A methionine on one of the target's helices lies at the heart of this site, where a strand and a helix of the starting binder both meet it. The target is a histidine kinase/HSP90-like ATPase domain-containing protein from a Flavobacteriales bacterium, possibly just one domain of it, and the binder is a 66-residue minibinder. Every structure and binding verdict here comes from computation, not experiment.

Target sequence: MIDPEIIFDLHQNMVQEKIISAYQGEFSHQVINMMLKHAKREFERGKKDPLLVKRLYNVLVECMENILKHANNIMIDDPLIGAPEGIILMGQTEDGYLVRIGNLISAEDAAILKTQLAEVNAMDKAQLKEKYREIITNGHVSERGGAGLGLIDIAMRSGQPLKYEFHDYDKQSVFYILQVTITPNSES

Starting binder: RRPRFYFYFLSVDDEDELLELLDLAPSLLPEDGQIIRLERGGIEFYLAIKYDEEDDRITIVVVVVR

In silico complex, binder last:
Amino acid sequence: MIDPEIIFDLHQNMVQEKIISAYQGEFSHQVINMMLKHAKREFERGKKDPLLVKRLYNVLVECMENILKHANNIMIDDPLIGAPEGIILMGQTEDGYLVRIGNLISAEDAAILKTQLAEVNAMDKAQLKEKYREIITNGHVSERGGAGLGLIDIAMRSGQPLKYEFHDYDKQSVFYILQVTITPNSES
Amino acid sequence: RRPRFYFYFLSVDDEDELLELLDLAPSLLPEDGQIIRLERGGIEFYLAIKYDEEDDRITIVVVVVR
């Protein structure tokens, strides 16, 4: 049985770190919908700029859908345990919001993702917008496998460079963490 | 092997918000419906713990009432 003091200590740590909500587990459409609705209510209570809230909402949708799309079989030898699992933390910063999202991915996908993240972080807003239009117009026909629509959308809405970490887990898997900071535009 | 550990933490303003959110994802709650109300340091918590024997999975939901 979990000691109530552990739950109280957990809460105090989350308040101190300004965490609004946290989830670790399987990402189903039901769980995603619940988390998005809760996040929307938290953002509306905060009375922040509606454009900032919309950017955060879109980032959350994309981050959680990526976990759902890239089912991760971290339980490797059991085909019945192919459910998409991950962790997400949603918090409020002084000027905006923070999202940290993590899941296991293949070492192969990690290498690709490193390149894609470096690509989007090298682009300014105008370049991101042009890339976004290019993909929408041409139906995702990048010959070199550059960043997809999801990462570009996240980068456009973030307002800060994306932070990311890759932690070797075993010979075939890497634990990937993406941190997205969503701040007001400095000049709106 | 160790059981899989699922965790959900959220803050709500009142019980109505809690119930509305839980209706969206009932699979997170134990089927026997046991939700434990705790109070510590002037803070009210709702705690639900579920063990799924087939998946060897423990789910913990912690809800803080502001």
């Amino acid at each position: 049985m979990i000691d109530p003091e552990i739950i109280f200590d957990l809460h105090q740590n989350m308040v101190q770190e300004k965490i609004i909500s946290a989830y670790q587990g399987e990402f189903s459409h039901q769980v995603i919908n619940m988390m998005l609705k809760h996040a929307k209510r938290e953002f509306e209570r905060g009375k922040k700029d509606p454009l900032l809230v919309k950017r955060l909402y879109n980032v959350l949708v994309e981050c959680m859908e990526n976990i759902l799309k890239h089912a991760n079989n971290i339980m490797i030898d059991d085909p019945l345990i192919g459910a998409p699992e991950g962790i997400i933390l949603m918090g409020q910063t002084e000027d905006g919001y923070l999202v940290r999202i993590g899941n296991l991915i293949s070492a192969e996908d990690a290498a690709i993702l490193k390149t894609q993240l470096a690509e989007v972080n090298a682009m300014d807003k105008a370049q991101l917008k042009e890339k976004y239009r290019e993909i929408i117009t041409n139906g995702h026909v990048s010959e070199r496998g550059g960043a997809g629509l999801g990462l570009i959308d996240i980068a456009m809405r973030s307002g800060q460079p994306l932070k990311y970490e890759f932690h070797d887990y075993d010979k075939q898997s890497v634990f990937y963490i993406l941190q997205v900071t969503i701040t007001p535009n400095s000049e709106s | 092997r160790r059981p899989r550990f699922y965790f959900y933490f959220l803050s709500v303003d009142d019980e109505d918000e809690l119930l509305e959110l839980l209706d969206l994802a009932p699979s997170l709650l134990p089927e026997d419906g046991q939700i434990i109300r705790l109070e510590r340091g002037g803070i009210e918590f709702y705690l639900a713990i579920k063990y799924d024997e087939e998946d060897d999975r423990i789910t913990i939901v912690v809800v803080v009432v502001r």

Replacements are always in the binder, and each variant is built on and compared with the best design so far.

Problem: What follows from Tyr8 to Asn in the first strand and Glu20 to Asp in the first helix?

Solution: The calculation sees little difference, so the starting design stays. Asn8 keeps target Tyr23 but loses target Ala22, Met34 and Met35, while binder Leu10 reaches Met34, perhaps compensating. The shorter Asp20 retains the salt bridge to target Arg41 and gives up the one to Lys37.

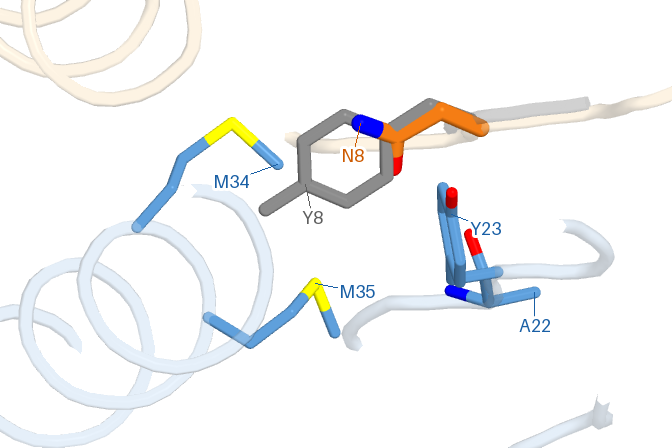
Tyr8 to Asn beside target Ala22, Tyr23, Met34 and Met35, with the old side chain gray, the new one orange and target residues blue. The close-ups each come from a single predicted structure, whose polar contacts are dashed; a bond that most other predictions lack is treated as absent in the text.

Problem: How does Ser11 to Leu in the first strand fare with Glu17 to Ser in the first helix?

Solution: The variant outperforms in silico and becomes the best design so far. Leu11 keeps the backbone hydrogen bond to target His38, adds one between its backbone and that of target Ile20, and packs against that isoleucine. Ser17 touches target Arg41, as the glutamate did. Longer strand pairing with hydrophobic cover is a plausible explanation, though neither replacement is tested alone.

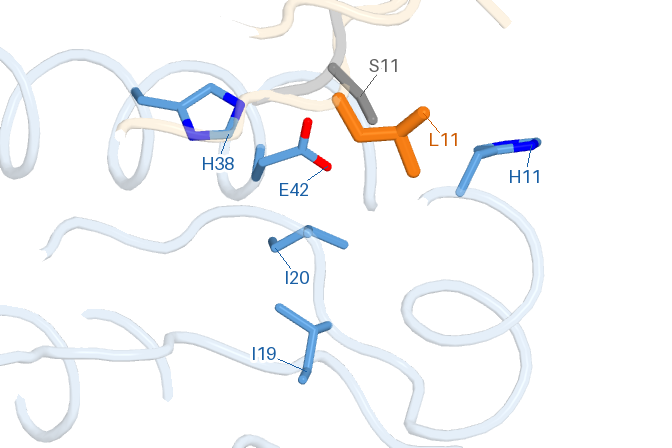
Ser11 to Leu near target Ile20 and His38.

Problem: What happens with Asp14 to Met in a loop and Leu38 to Met in the second strand?

Solution: Binding is predicted to be worse, and the pair is dropped. Asp14 has a salt bridge to target Arg45, and Leu38 rests against target Pro4, Ile7 and Phe8. The variant cannot be placed on the target with confidence, so its contacts offer no explanation.

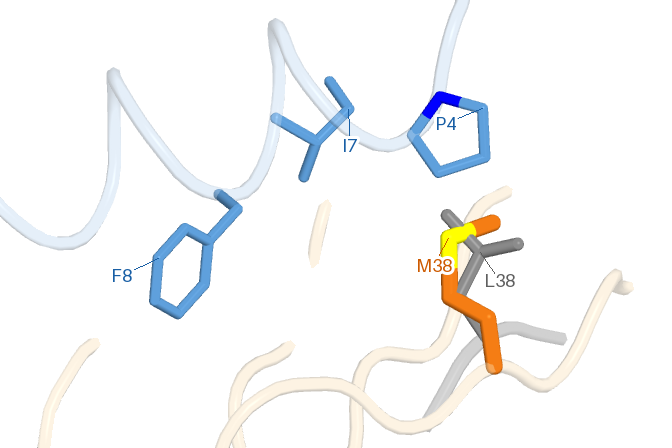
Leu38 to Met with target Pro4, Ile7 and Phe8.

Problem: What comes of Ser17 to Thr in the first helix and Glu39 to Asn in the second strand?

Solution: The prediction hardly moves, and neither is kept. Thr17 lies against target Arg41 as serine does, and position 39 only grazes target Phe8 with either side chain.

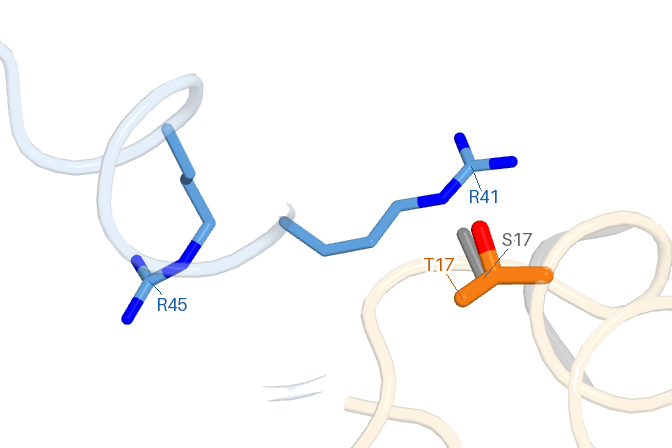
Ser17 to Thr near target Arg41 and Arg45.

Problem: How does the first strand respond to Tyr6 to Gln and Phe9 to Tyr?

Solution: The calculation favors this variant, and both replacements are carried forward. Tyr9 preserves the packing against target Met14, Ile20 and Ser21 and the backbone pairing with Ala22. It also meets target His11, where its added hydroxyl allows a hydrogen bond. Gln6 trades target Gly25, Glu26 and Glu85 for a hydrogen bond to Tyr23, and binder Arg57 gains a salt bridge to target Glu26. Either replacement could be responsible.

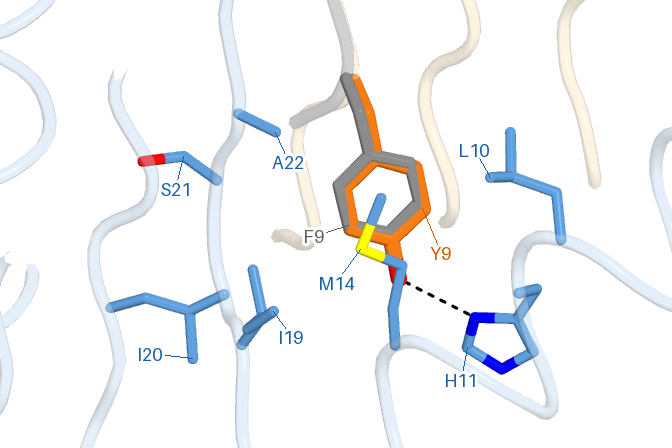
Phe9 to Tyr among target His11, Met14, Ile20, Ser21 and Ala22.

Problem: What is the effect of Arg40 to Lys in the second strand and Arg57 to His in the fourth?

Solution: This pair underperforms in silico and is set aside. Lys40 maintains the salt bridge to target Glu5 and the contact with Phe8. His57, shorter and mostly uncharged, loses the bridge to target Glu26, making it the likelier cause.

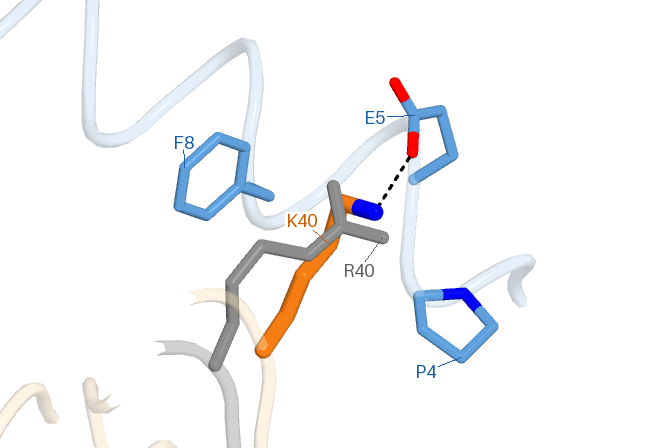
Arg40 to Lys beside target Glu5 and Phe8.

Problem: How does loop replacement Asp13 to His do with Val64 to Leu in the fourth strand?

Solution: It is predicted to bind far worse and is discarded. Asp13 pairs with target Arg45, despite lying near the like-charged Glu42, and Val64 touches target His11. No reliable bound structure emerges for the variant, so the lost charge is only a suspect.

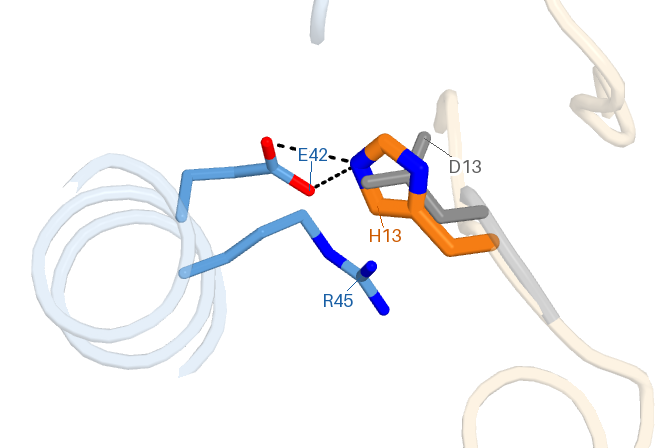
Asp13 to His near target Glu42 and Arg45.

Problem: What results from Tyr9 to Leu in the first strand and Glu20 to Ile in the first helix?

Solution: The calculation strongly disfavors them, and neither stays. Leu9 keeps the backbone pairing and target Met14 and touches target Leu10, but loses His11, Ile20 and Ser21. Ile20 of the binder still meets target Arg41 but cannot form a salt bridge. Binder Leu11 and Leu21 also lose contacts with target His38, so the cost may have several sources.

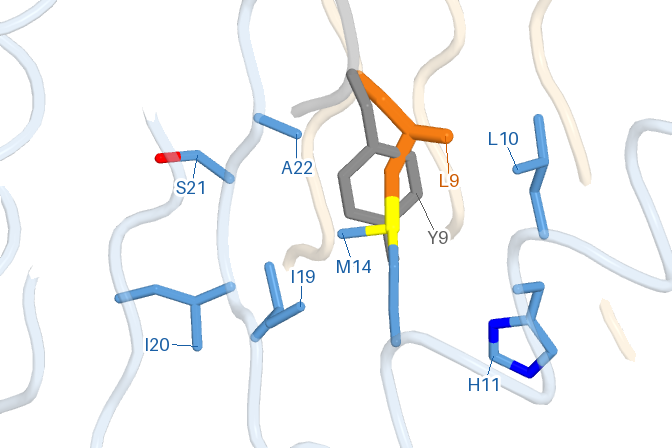
Tyr9 to Leu among target Leu10, His11, Met14, Ile20 and Ser21.

Problem: Where do Tyr8 to Phe in the first strand and Asp14 to Gln in the loop leave the design?

Solution: They leave it about level in silico and are not adopted. Phe8 keeps target Tyr23, Met34 and Met35 and adds Val31. Gln14 loses the salt bridge to target Arg45, suggesting that this one is dispensable while binder Asp13 remains.

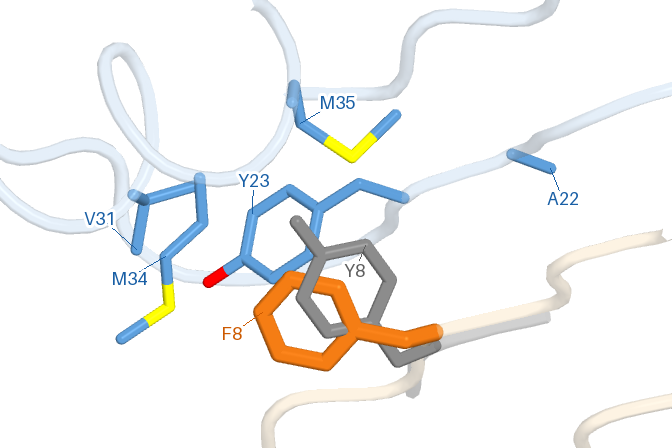
Tyr8 to Phe beside target Tyr23, Val31, Met34 and Met35.

Problem: What about Phe7 to Tyr in the first strand with Arg40 to Gln in the second?

Solution: Predicted binding is far worse, so both are dropped. Tyr7 still pairs with the backbone of target Gln24, but its more polar ring packs against that residue instead of target Leu10. Neutral Gln40 keeps target Phe8 and loses the salt bridge to Glu5. Either loss could matter.

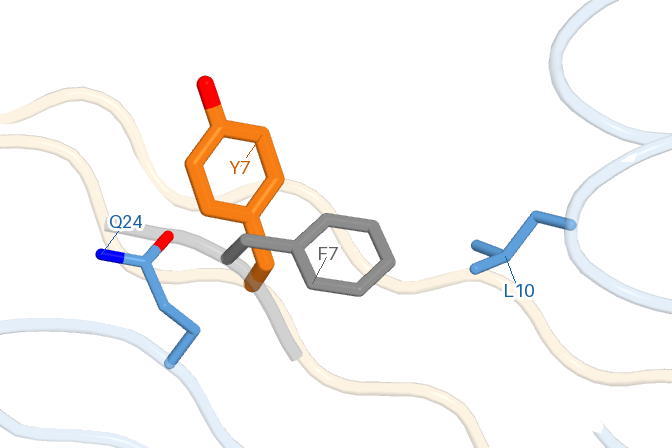
Phe7 to Tyr with target Leu10 and Gln24.

Problem: How do the first-strand neighbors Tyr9 to Val and Leu10 to Gln fare?

Solution: The calculation has no clear preference, and the best design so far stands. Val9 gives up target His11, Ile20 and Ser21, as leucine did. This time, however, Gln10 leaves target His38 to hydrogen-bond with Ser21 and the Ile20 backbone, and binder Leu11 reaches target His11 and Met14. These gains may offset both the missing ring and the loss of binder Asp13's salt bridge.

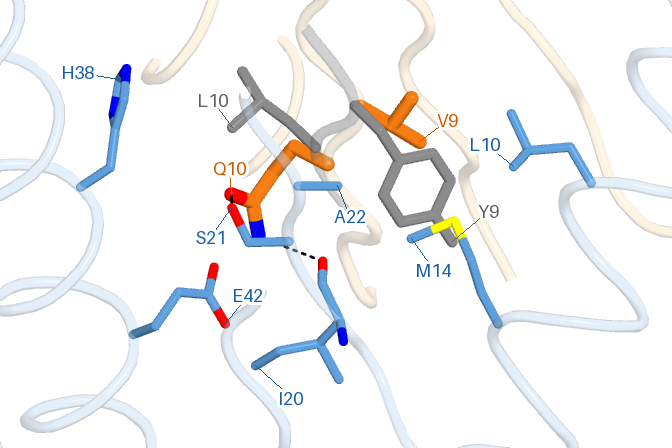
Tyr9 to Val and Leu10 to Gln near target Met14, Ile20, Ser21 and His38.

Problem: What follows from Tyr8 to Met in the first strand and Asp16 to Lys in the first helix?

Solution: This variant is predicted to bind better and becomes the best design so far. Met8 touches the same target residues, Tyr23, Met34 and Met35, while Lys16 only brushes target Arg41, where aspartate has no lasting contact. Nearby, binder Phe5 gains a backbone hydrogen bond to target Gln24, and Gln6 reaches target Gly25 and the Glu26 backbone. Flexible methionine may let the strand settle, although its contribution is not isolated.

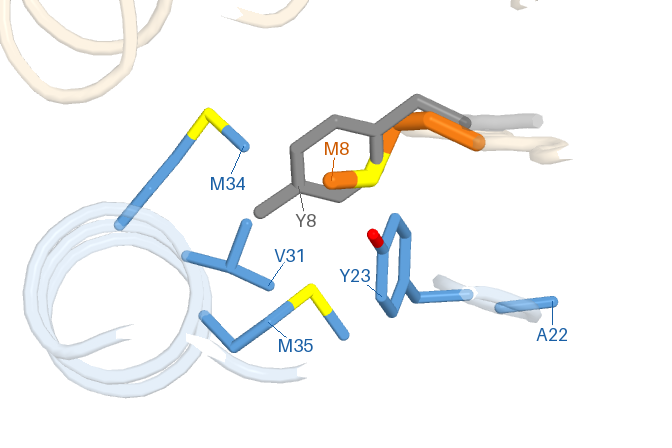
Tyr8 to Met beside target Tyr23, Met34 and Met35.

Problem: What happens with Met8 to Phe in the first strand and Leu24 to Phe in the first helix?

Solution: The calculation disfavors the pair, which is not kept. Phe8 adds target Val31, and Phe24 adds target Asn33 to Met34 and Lys37. Yet binder Phe5 and Gln6 lose their hold on target Gln24, Gly25 and Glu26, so the extra bulk may displace the strand.

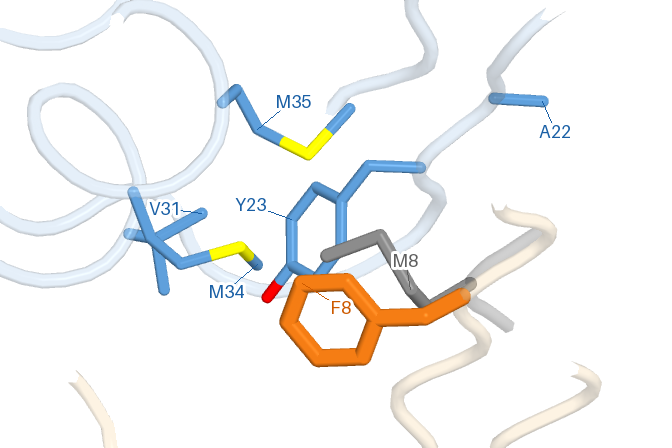
Met8 to Phe with target Tyr23, Val31, Met34 and Met35.

Problem: How does Met8 to Phe do alongside Lys16 to Glu in the first helix?

Solution: It underperforms in silico, and Met8 and Lys16 remain. Phe8 again reaches target Val31, while Glu16 makes no persistent contact. The binder's strand again loses its contacts at target Gln24 and Gly25 through Phe5 and Gln6. The repetition points toward the rigid ring, without proving it.

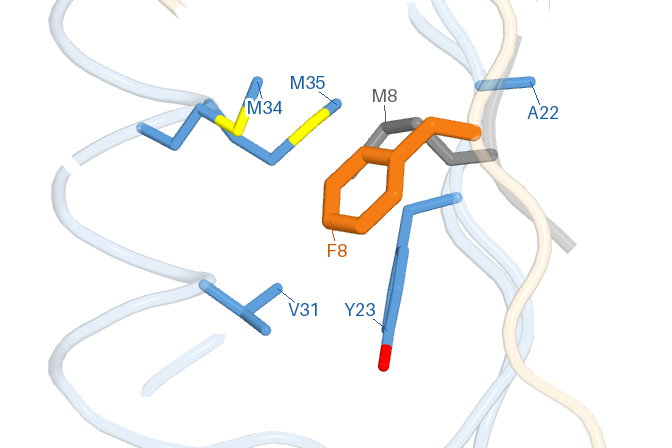
Met8 to Phe near target Tyr23, Val31, Met34 and Met35.

Problem: What is the effect of Phe5 to Leu in the first strand and Asp13 to Tyr in the loop?

Solution: The variant underperforms by a wide margin in silico and is dropped. Leu5 scarcely reaches target Gln24, losing the backbone hydrogen bond. Tyr13 lies against target Glu42 and Arg45 without a salt bridge, and packing seems a poor substitute.

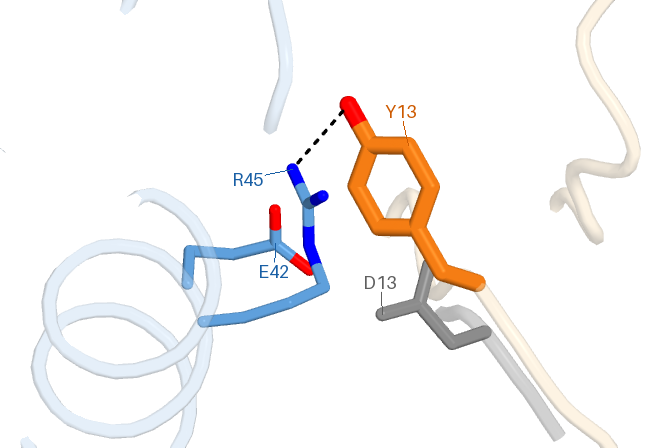
Asp13 to Tyr beside target Glu42 and Arg45.

Problem: What if Asp13 to Tyr comes with Leu18 to Ala in the first helix?

Solution: Predicted binding is again far worse, and neither is retained. There is no trustworthy model of this complex to inspect. Asp13's pairing with target Arg45 may be missed, while Leu18, which has no stable target contact, could matter to the binder's own fold.

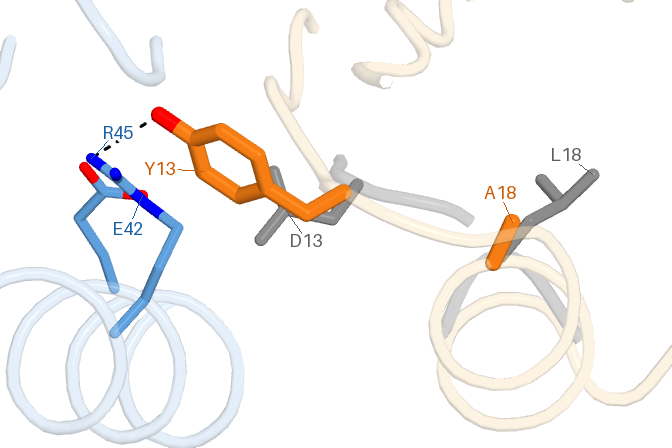
Asp13 to Tyr and Leu18 to Ala, with target Glu42 and Arg45.

Problem: How do Glu20 to Arg in the first helix and Arg57 to His in the fourth strand fare?

Solution: They are disfavored by the calculation and left behind. Arg20 puts a positive charge beside target Arg41 in place of a salt bridge, and His57 again loses target Glu26. Both changes plausibly weaken the charge match.

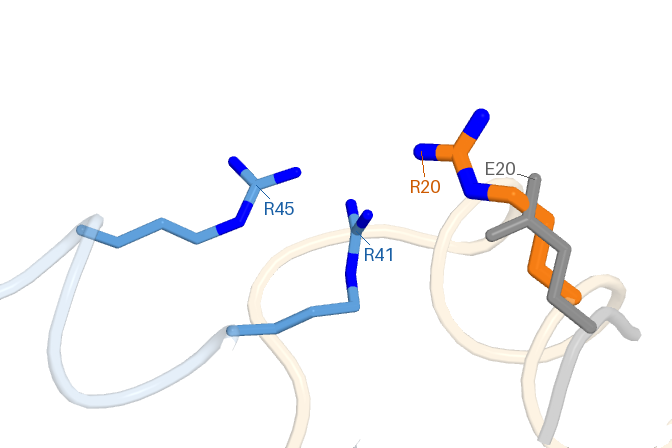
Glu20 to Arg near target Arg41 and Arg45.

Problem: What comes of the loop replacements Asp13 to Val and Pro26 to His?

Solution: The variant is predicted to bind worse and is not adopted. Val13 touches target Arg45 but has no charge to pair with it, and His26 loses proline's contact with target Gln30. Either could contribute.

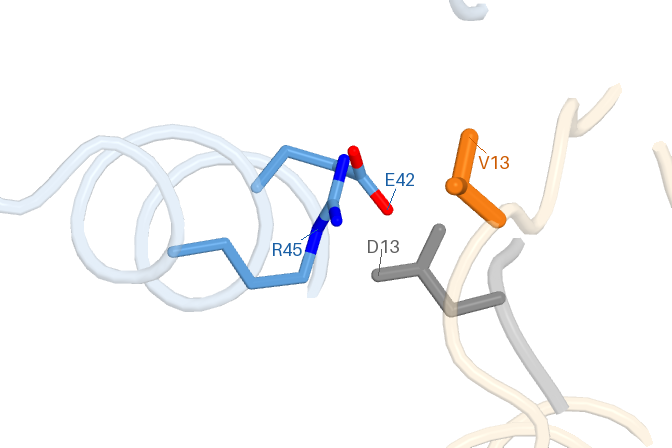
Asp13 to Val beside target Glu42 and Arg45.

The best design overall carries Gln6, Met8, Tyr9, Leu11, Lys16 and Ser17. It is predicted to bind far better than the start, with a confidently modelled interface.

Final binder: RRPRFQFMYLLVDDEKSLLELLDLAPSLLPEDGQIIRLERGGIEFYLAIKYDEEDDRITIVVVVVR

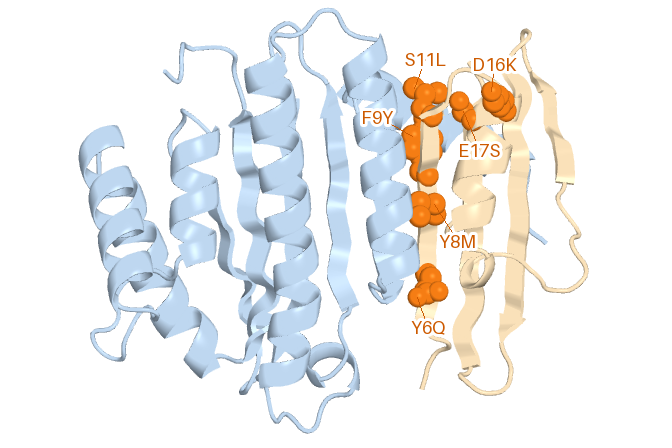
The final complex, with the target pale blue, the binder pale orange and side chains that differ from the start as orange spheres.

The predictions favor a binder strand whose backbone pairs with target Ile20, Ala22 and Gln24 through positions 11, 9 and 7. Along it they prefer Gln6 for hydrogen bonding, Phe7 against target Leu10, flexible Met8 against target Tyr23, Met34 and Met35, and hydrophobic Leu11 against target Ile20. Tyr9 suits target His11, although Val9 with Gln10 does about as well. Binder Leu21 and Leu24 cover target Met34, and nonpolar residues such as Leu38, Phe45 and Val62 meet the target helix bearing Ile7 and Phe8.

Around this core, the calculations favor acidic side chains at binder positions 13 and 20, facing target Arg45 and Arg41, and arginines at 40 and 57, facing target Glu5 and Glu26. They argue against removing or reversing those charges, above all at Asp13, and against exchanging Met8 for phenylalanine. Because the replacements come in pairs, these preferences remain inferences.